Client: The target is the heavy metal translocating P-type ATPase metal-binding domain-containing protein from Undibacterium.

Target sequence: MHGFLITMISALSYLISRLPLPSAEKKSVVCFHCGERSRPSQTLYIQFNHAQQAVCCHGCLAILQAVEKNQMTADYLRARDELNPS

Starting minibinder: SLPKIVIKFEKGSSKPDPESLKNFVETLKENNKDEDEEVEIEFEMGGNKYSFKMPASIEKAKKMLKKIKKGVPEQLKEEFQSMIEALEKELEKQ

Modelled complex:
């Protein structure tokens, strides 16, 4: 029983890892605010700093809107680069 | 129109008042019937009115708040960061 159950769990994990997921990776979009990836169908877009930027959710969208309304775009970009050094 | 949650702050503070936090949780729970249900969060900072949509699912709402919090600069407004952290902490009690 234990060897059979462990083998089945391992086989399932192996099969799941072998499923083709390249289309999801090809289509994922990086959120401008939080840096997390999202599917293009779930991605939101906003004009920010005179360019279209992608965000993963309405919360991140609202942050960019608030930054623009408070005229803090330069400060935001500087702080963003510190949080997401590449 | 979506169910609306208005976040108000304690006098002279960047901390959401306790009634707003209670209403936040209660409204999410009341609208957590379907995984696609959303609510609207509304608040006012610096004389500007802001709103954003949030999933009514407690778990999805927690994930969204963590995403928002990741990149909020302190220079933007202390109120944003304080509000997001307070909402997140309140959901974690649930």
């Amino acid at each position: 029983m234990h060897g059979f159950l462990i083998t089945m769990i391992s086989a399932l994990s192996y099969l799941i890892s072998r499923l083709p997921l390249p289309s999801a990776e090809k289509k994922s979009v990086v959120c401008f605010h939080c840096g997390e990836r999202s599917r293009p169908s779930q991605t939101l877009y906003i004009q920010f700093n005179h360019a279209q930027q992608a965000v993963c959710c309405h919360g991140c969208l609202a942050i960019l809107q608030a930054v623009e309304k408070n005229q803090m775009t330069a400060d935001y970009l500087r702080a963003r680069d510190e949080l997401n050094p590449s | 129109s979506l169910p609306k949650i208005v976040i108000k702050f304690e006098k002279g503070s960047s901390k959401p008042d306790p009634e707003s936090l209670k209403n936040f949780v209660e409204t999410l729970k009341e609208n957590n019937k379907d995984e696609d249900e959303e609510v609207e969060i509304e608040f006012e900072m610096g004389g500007n009115k802001y709103s954003f949509k949030m999933p009514a699912s407690i778990e999805k709402a927690k994930k969204m708040l963590k995403k928002i919090k990741k990149g909020v600069p302190e220079q933007l407004k202390e109120e944003f960061q304080s509000m997001i952290e307070a909402l997140e902490k309140e959901l974690e009690k649930q």

Consultant: All structures and binding outcomes here are computed, not measured.

Client: The first candidate has K to S at position 67 and I to K at position 68. In the binder's second helix, K67 lies against target C34 and C56 and salt-bridges E36, while I68 meets G59 and I63 and hydrogen-bonds through its backbone to H33. How would it fare against the reference, our starting design?

Consultant: Likely far worse, with no reliable pose. Removing a salt bridge while putting a charge against a nonpolar patch could explain that.

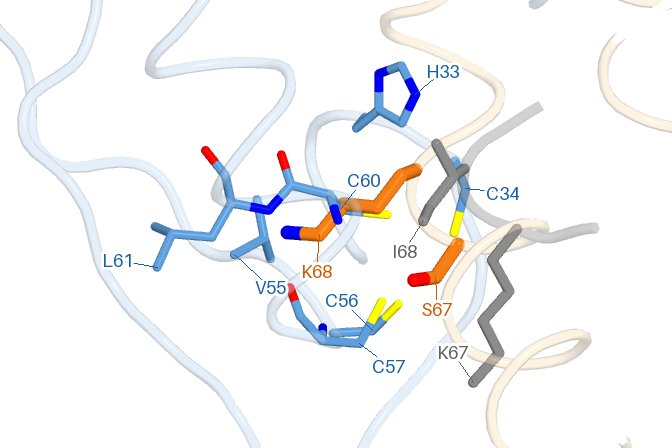
K to S at 67 and I to K at 68, overlaid on the earlier pose near target H33, C34 and C60, with old side chains gray, new ones orange and target residues blue. Only one of the repeated predictions is pictured each time, with dashes for its possible hydrogen bonds; some don't hold up in repeat predictions, and the text doesn't count them.

Client: Is it correct that K to H at positions 67 and 77 outperforms the reference? K67 pairs with target E36; K77, in the third helix, grazes target N70.

Consultant: Incorrect; it is predicted to underperform, and its placement is uncertain. Histidine, shorter and mostly neutral, probably cannot replace lysine opposite E36.

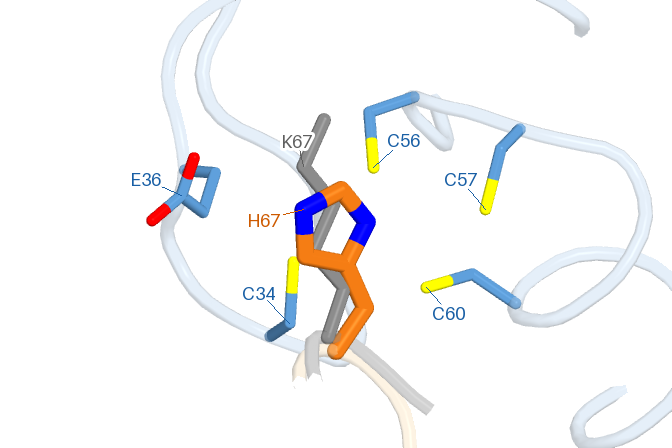
K to H at 67, near target C34, E36 and C56.

Client: Is F to L at position 52, with K to I at position 70, an improvement? F52, on the third strand, covers target H58, G59 and A62; K70, in a loop, touches target C34.

Consultant: No, it is predicted to be on par, so the reference stays. L52 only brushes those residues, while I70 makes a backbone hydrogen bond to target H33. Small losses and gains may cancel.

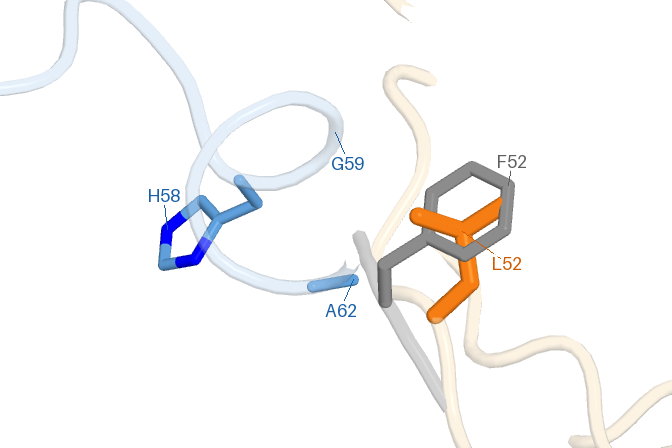
F to L at 52, near target H58, G59 and A62.

Client: Tell me what K to R at position 70 and E to F at position 79 do to affinity. K70 rests on target C34; E79, in the third helix, has no lasting target contact.

Consultant: They raise predicted affinity greatly, and this becomes the reference. R70 makes a backbone hydrogen bond to target H33 and another bond to C34's backbone, perhaps securing the loop. F79 makes no steady contact, so any contribution is probably indirect. Neither mutation can take sole credit.

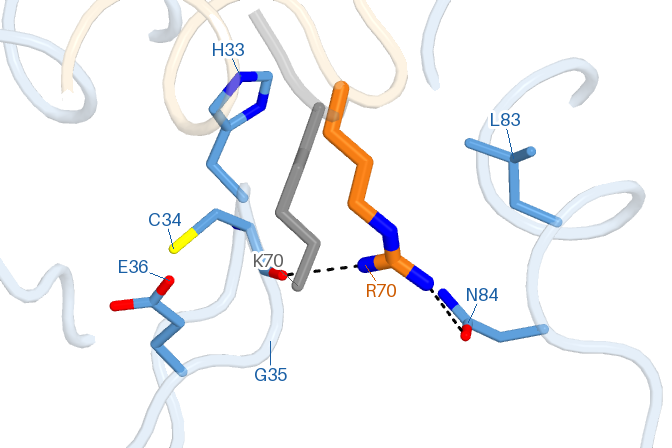
K to R at 70, near target H33, C34 and L83.

Client: Should S to P at position 57 and I to L at position 68 be avoided? The binder's loop residue S57 has no steady contact; I68 meets target H33, G59 and I63.

Consultant: No, they boost predicted binding greatly, and both join the reference. L68 keeps those contacts and adds target C60, suggesting that leucine's shape fits better. P57 has no steady contact either, but might stiffen its loop.

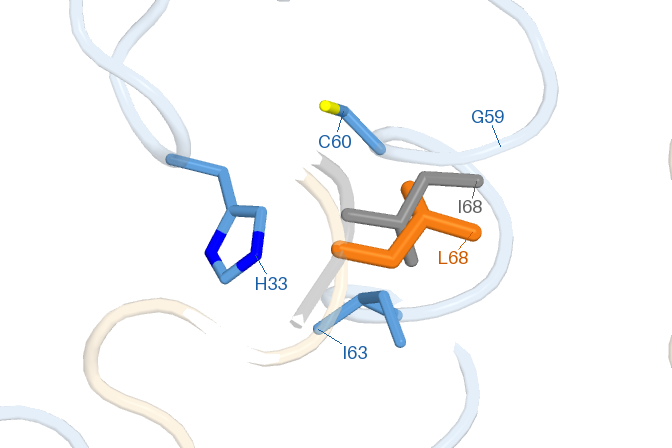
I to L at 68, near target H33, G59, C60 and I63.

Client: Do M to Y at position 45 and L to N at position 68 strengthen the hold? M45, on the second strand, contacts target N70 and M72; L68 packs against G59, C60 and I63.

Consultant: No, predicted binding gets much weaker. Y45 keeps both partners. N68 hydrogen-bonds to target C60's backbone but loses I63, and a polar bond seems poor compensation for hydrophobic packing.

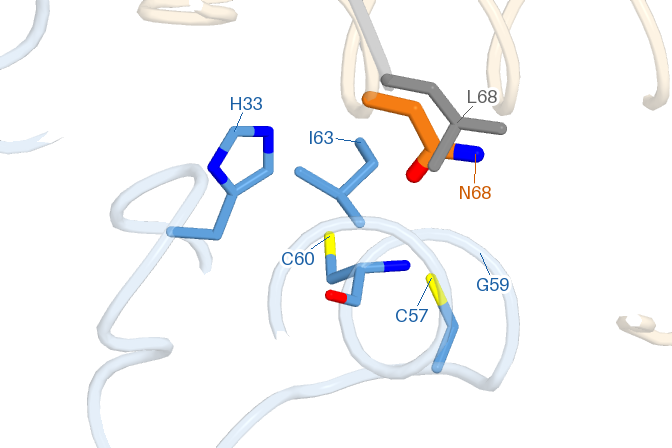
L to N at 68, near target G59, C60 and I63.

Client: How would the binder fare with E to P at position 10 and R to K at position 70? E10 is a loop residue without steady contact; R70 bonds to target H33 and C34 and reaches L83.

Consultant: Likely worse than the reference. K70 keeps both hydrogen bonds but loses target L83. That may matter, or P10, still without steady contact, may strain its loop.

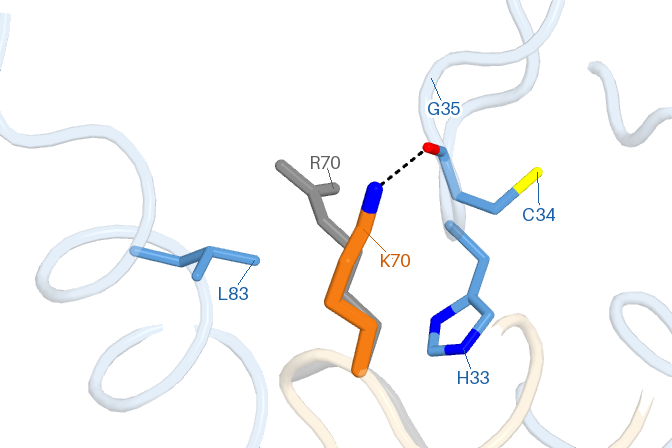
R to K at 70, near target H33, C34 and L83.

Client: Is it correct that K to Y at position 67, with L to S at position 68, outperforms the reference? K67 pairs with target E36, and L68 covers G59, C60 and I63.

Consultant: Incorrect; it is predicted to underperform badly, with no dependable pose. Tyrosine lacks the charge for E36, and serine is presumably too small and polar for the neighbouring patch.

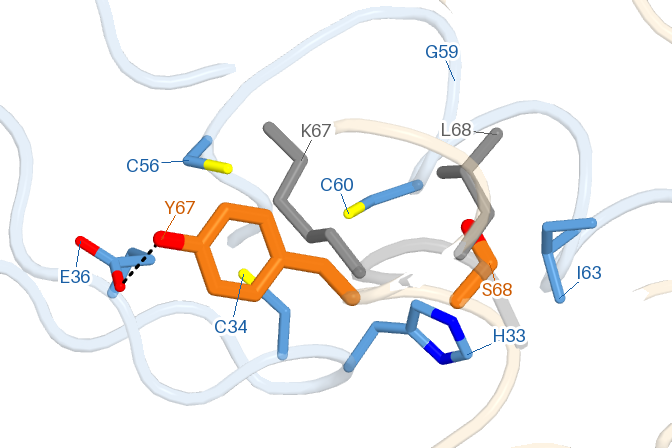
K to Y at 67 and L to S at 68, near target E36, C60 and I63.

Client: Is L to E at position 76, with F to Q at position 80, an improvement? On the third helix, L76 skims target V67 and F80 rests on I63.

Consultant: No, it is a large predicted step backward, and no convincing complex emerges. Polar side chains probably suit this greasy face of the target's helix poorly, and might also loosen the binder's core.

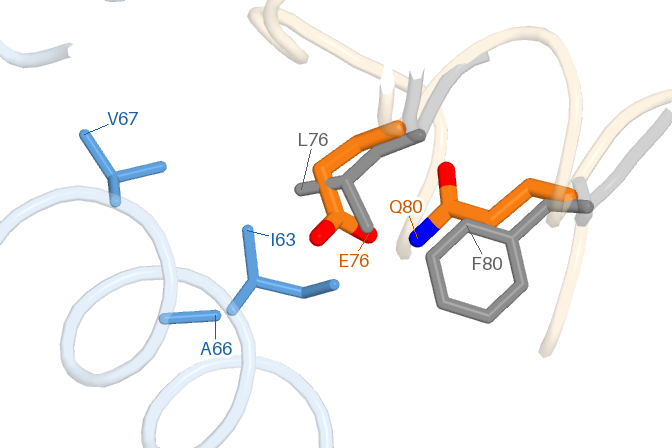
L to E at 76 and F to Q at 80, near target I63, A66 and V67.

Client: Tell me what F to V at position 43 and Y to F at position 50 do to affinity. Both strand residues touch target A66, and Y50 also reaches Q65 and K69.

Consultant: They lower predicted affinity. V43 loses steady contact and F50 retains only A66. The sheet likely covers the target's helix less well, with a smaller residue at 43 and no polar group at 50.

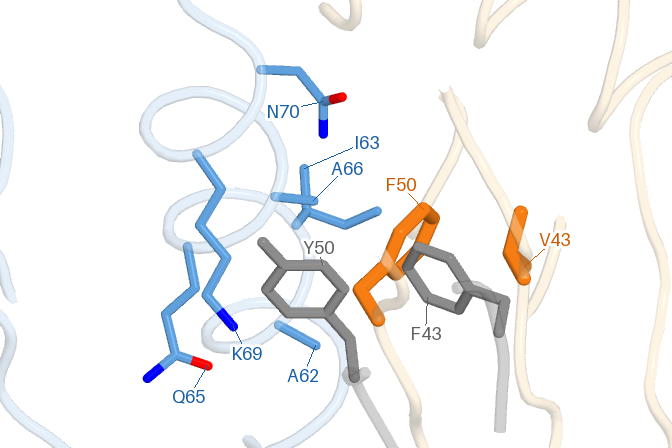
F to V at 43 and Y to F at 50, near target Q65, A66 and K69.

Client: Should M to I at position 64 and L to F at position 68 be avoided? M64, in the second helix, grazes target C57 and G59; L68 sits on G59, C60 and I63.

Consultant: Yes, predicted binding drops. I64 has no steady contact. F68 adds target C57, but binder F52 loses H58 and M45 loses M72, so the ring may nudge the partners apart elsewhere.

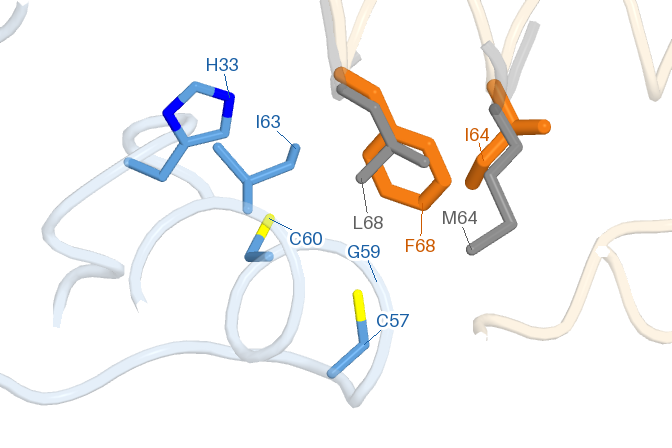
M to I at 64 and L to F at 68, near target C57, G59 and I63.

Client: Do M to Y at position 45 and L to T at position 68 strengthen the hold? M45 touches target N70 and M72; L68 touches H33, G59, C60 and I63.

Consultant: No, modelled binding gets far weaker. Y45 keeps its partners, while T68 loses target C60 and binder P73 loses D75 and Y76. Threonine may underfill the site, though Y45 appears in both this and the N68 candidate and could share the blame.

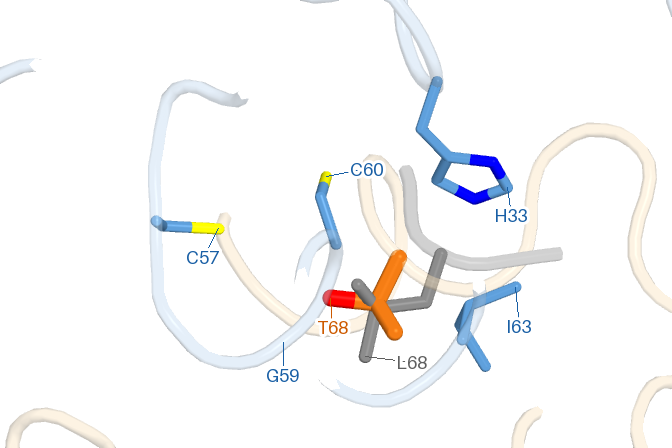
L to T at 68, near target G59, C60 and I63.

Client: How would the binder fare with M to L at position 45 and R to Q at position 70? M45 meets target N70 and M72; R70 engages H33, C34 and L83.

Consultant: Likely on par with the reference, which stays. L45 keeps only target N70, and Q70 only the backbone bond to H33. Binder Y50 gains a hydrogen bond to target N70, possibly compensating. Arginine's extra contacts therefore look dispensable here.

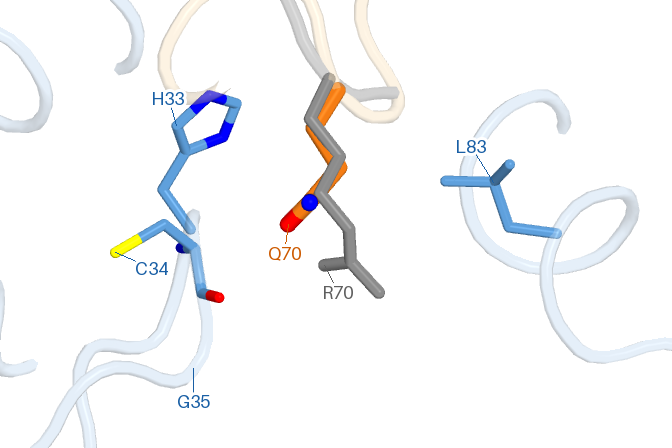
R to Q at 70, near target H33, C34 and L83.

Client: Is it correct that Y to H at position 50, with F to L at position 80, outperforms the reference? Y50 spans target Q65, A66 and K69; F80 contacts I63.

Consultant: Incorrect; predicted performance is on par. H50 retains A66 and K69, so another polar ring seems adequate. L80 only brushes target I63, but binder L76 now packs there, perhaps keeping it covered.

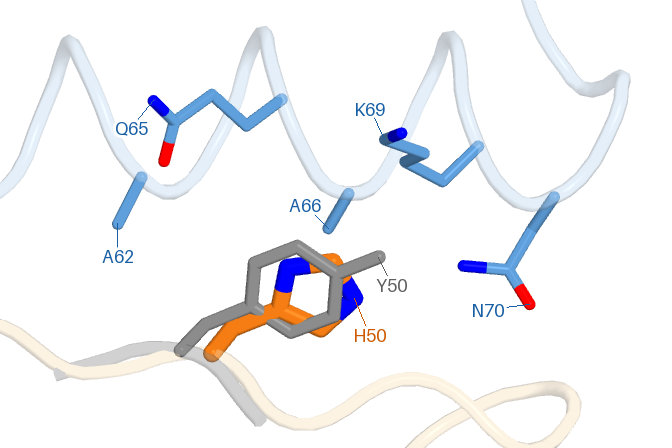
Y to H at 50, near target Q65, A66 and K69.

Client: Is L to F at position 68, with Q to D at position 75, an improvement? L68 lies on target G59, C60 and I63; Q75, in the third helix, skims M72.

Consultant: No, it is a predicted step backward. D75 still only skims M72. F68 again adds target C57 while binder F52 loses H58. Seeing this with a different partner mutation suggests the ring is too bulky.

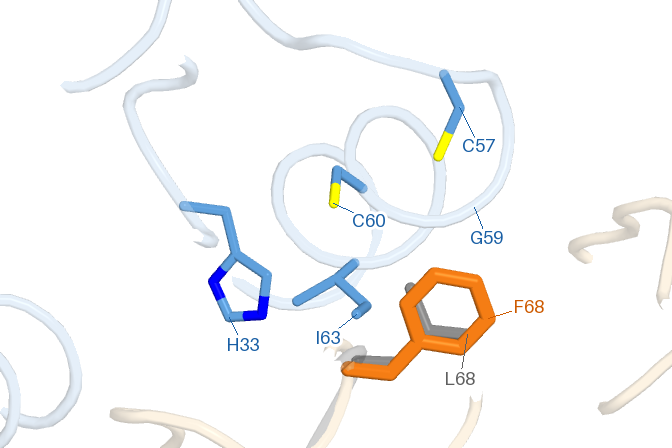
L to F at 68, near target C57, G59, C60 and I63.

Client: Tell me what M to H at position 45 and V to W at position 72 do to affinity. M45 contacts target N70 and M72; the loop residue V72 lightly touches H33, I63, Y76 and A79.

Consultant: They lower predicted affinity sharply, leaving no trustworthy pose. Tryptophan may overcrowd the space around valine, although histidine could also be a poor neighbour for target M72.

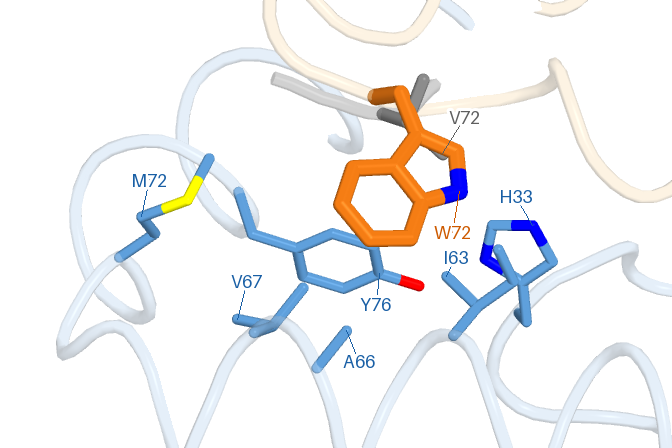
V to W at 72, near target H33, I63 and Y76.

Client: Should K to N at position 67 and L to Q at position 68 be avoided? K67 contacts target C34 and salt-bridges E36; L68 covers G59, C60 and I63.

Consultant: Yes, predicted binding drops steeply. N67 hardly reaches C34 or E36, and Q68 loses C60. Charge pairing and hydrophobic fit probably suffer together.

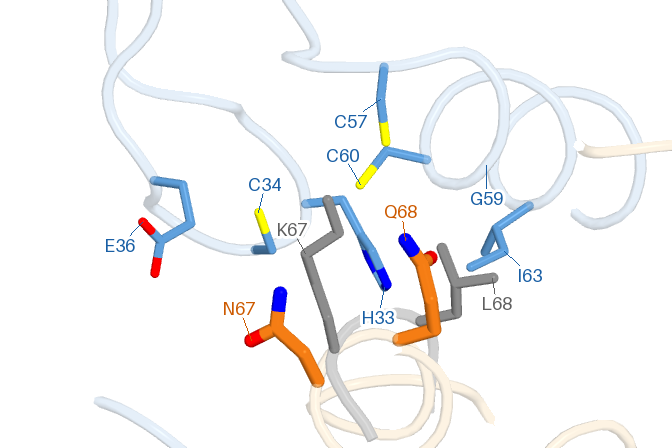
K to N at 67 and L to Q at 68, near target C34, E36 and C60.

Client: Do F to W at position 43 and S to A at position 51 strengthen the hold? F43 leans on target A66; S51, on the third strand, grazes H58 and A62.

Consultant: No, predicted binding stays roughly where it is. W43 lightly touches target A62 and A66, and A51 grazes the same residues as serine. Neither seems to add useful packing.

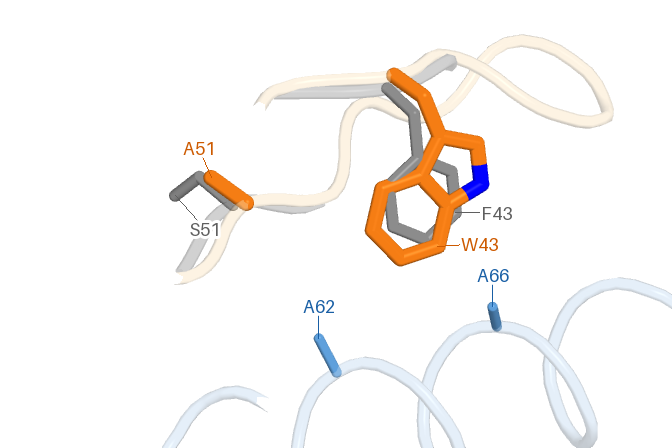
F to W at 43 and S to A at 51, near target A62 and A66.

Client: How would the binder fare with R to K at position 70 and F to E at position 79? R70 engages target H33, C34 and L83; F79 has no steady contact.

Consultant: Likely far worse than the reference, with no reliable pose. This undoes an earlier gain. K70 costs less when paired with P10, hinting that F79 matters, perhaps by stabilising the binder; its target contacts offer no explanation.

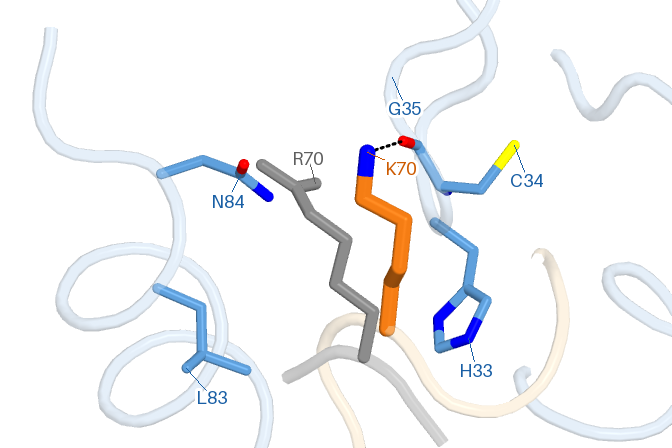
R to K at 70, near target H33, C34 and L83.

Client: Which design is best overall, and what does this target want?

Consultant: The best carries S to P at position 57, I to L at position 68, K to R at position 70 and E to F at position 79. It is predicted to bind far better than the start, with a confidently modelled interface.

Final sequence: SLPKIVIKFEKGSSKPDPESLKNFVETLKENNKDEDEEVEIEFEMGGNKYSFKMPAPIEKAKKMLKKLKRGVPEQLKEFFQSMIEALEKELEKQ

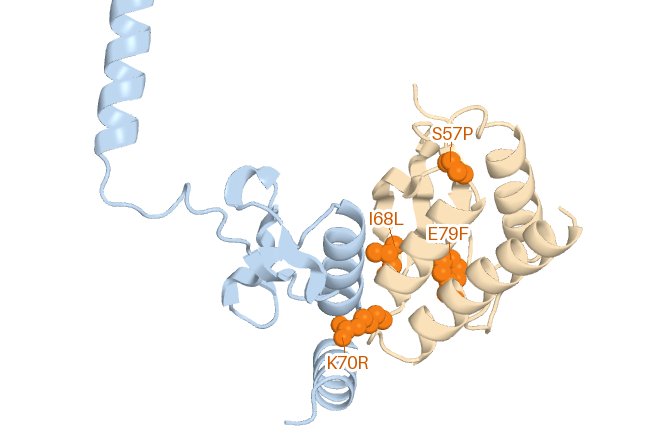
The final complex, with the target pale blue, the binder pale orange and side chains that differ from the start as orange spheres.

Consultant: The predictions favor a long, positive side chain at binder position 67, opposite target E36, and leucine at 68, against target G59, C60 and I63, with its backbone bonded to H33. Arginine suits 70, though glutamine appears tolerable. Binder F43, M45, Y50 and F52 cover the target's helix from H58 to N70, plus M72, with a polar ring favored at 50. Binder P73 meets target V67, M72, D75 and Y76, and positions 76 and 80 do best when hydrophobic. P57 and F79 are worth keeping despite lacking steady contacts.

The predictions disfavor losing the charge at 67, polar or aromatic residues at 68, tryptophan at 72, and polar residues at 76 and 80 together. Because the mutations come in pairs, each single-position preference remains an inference.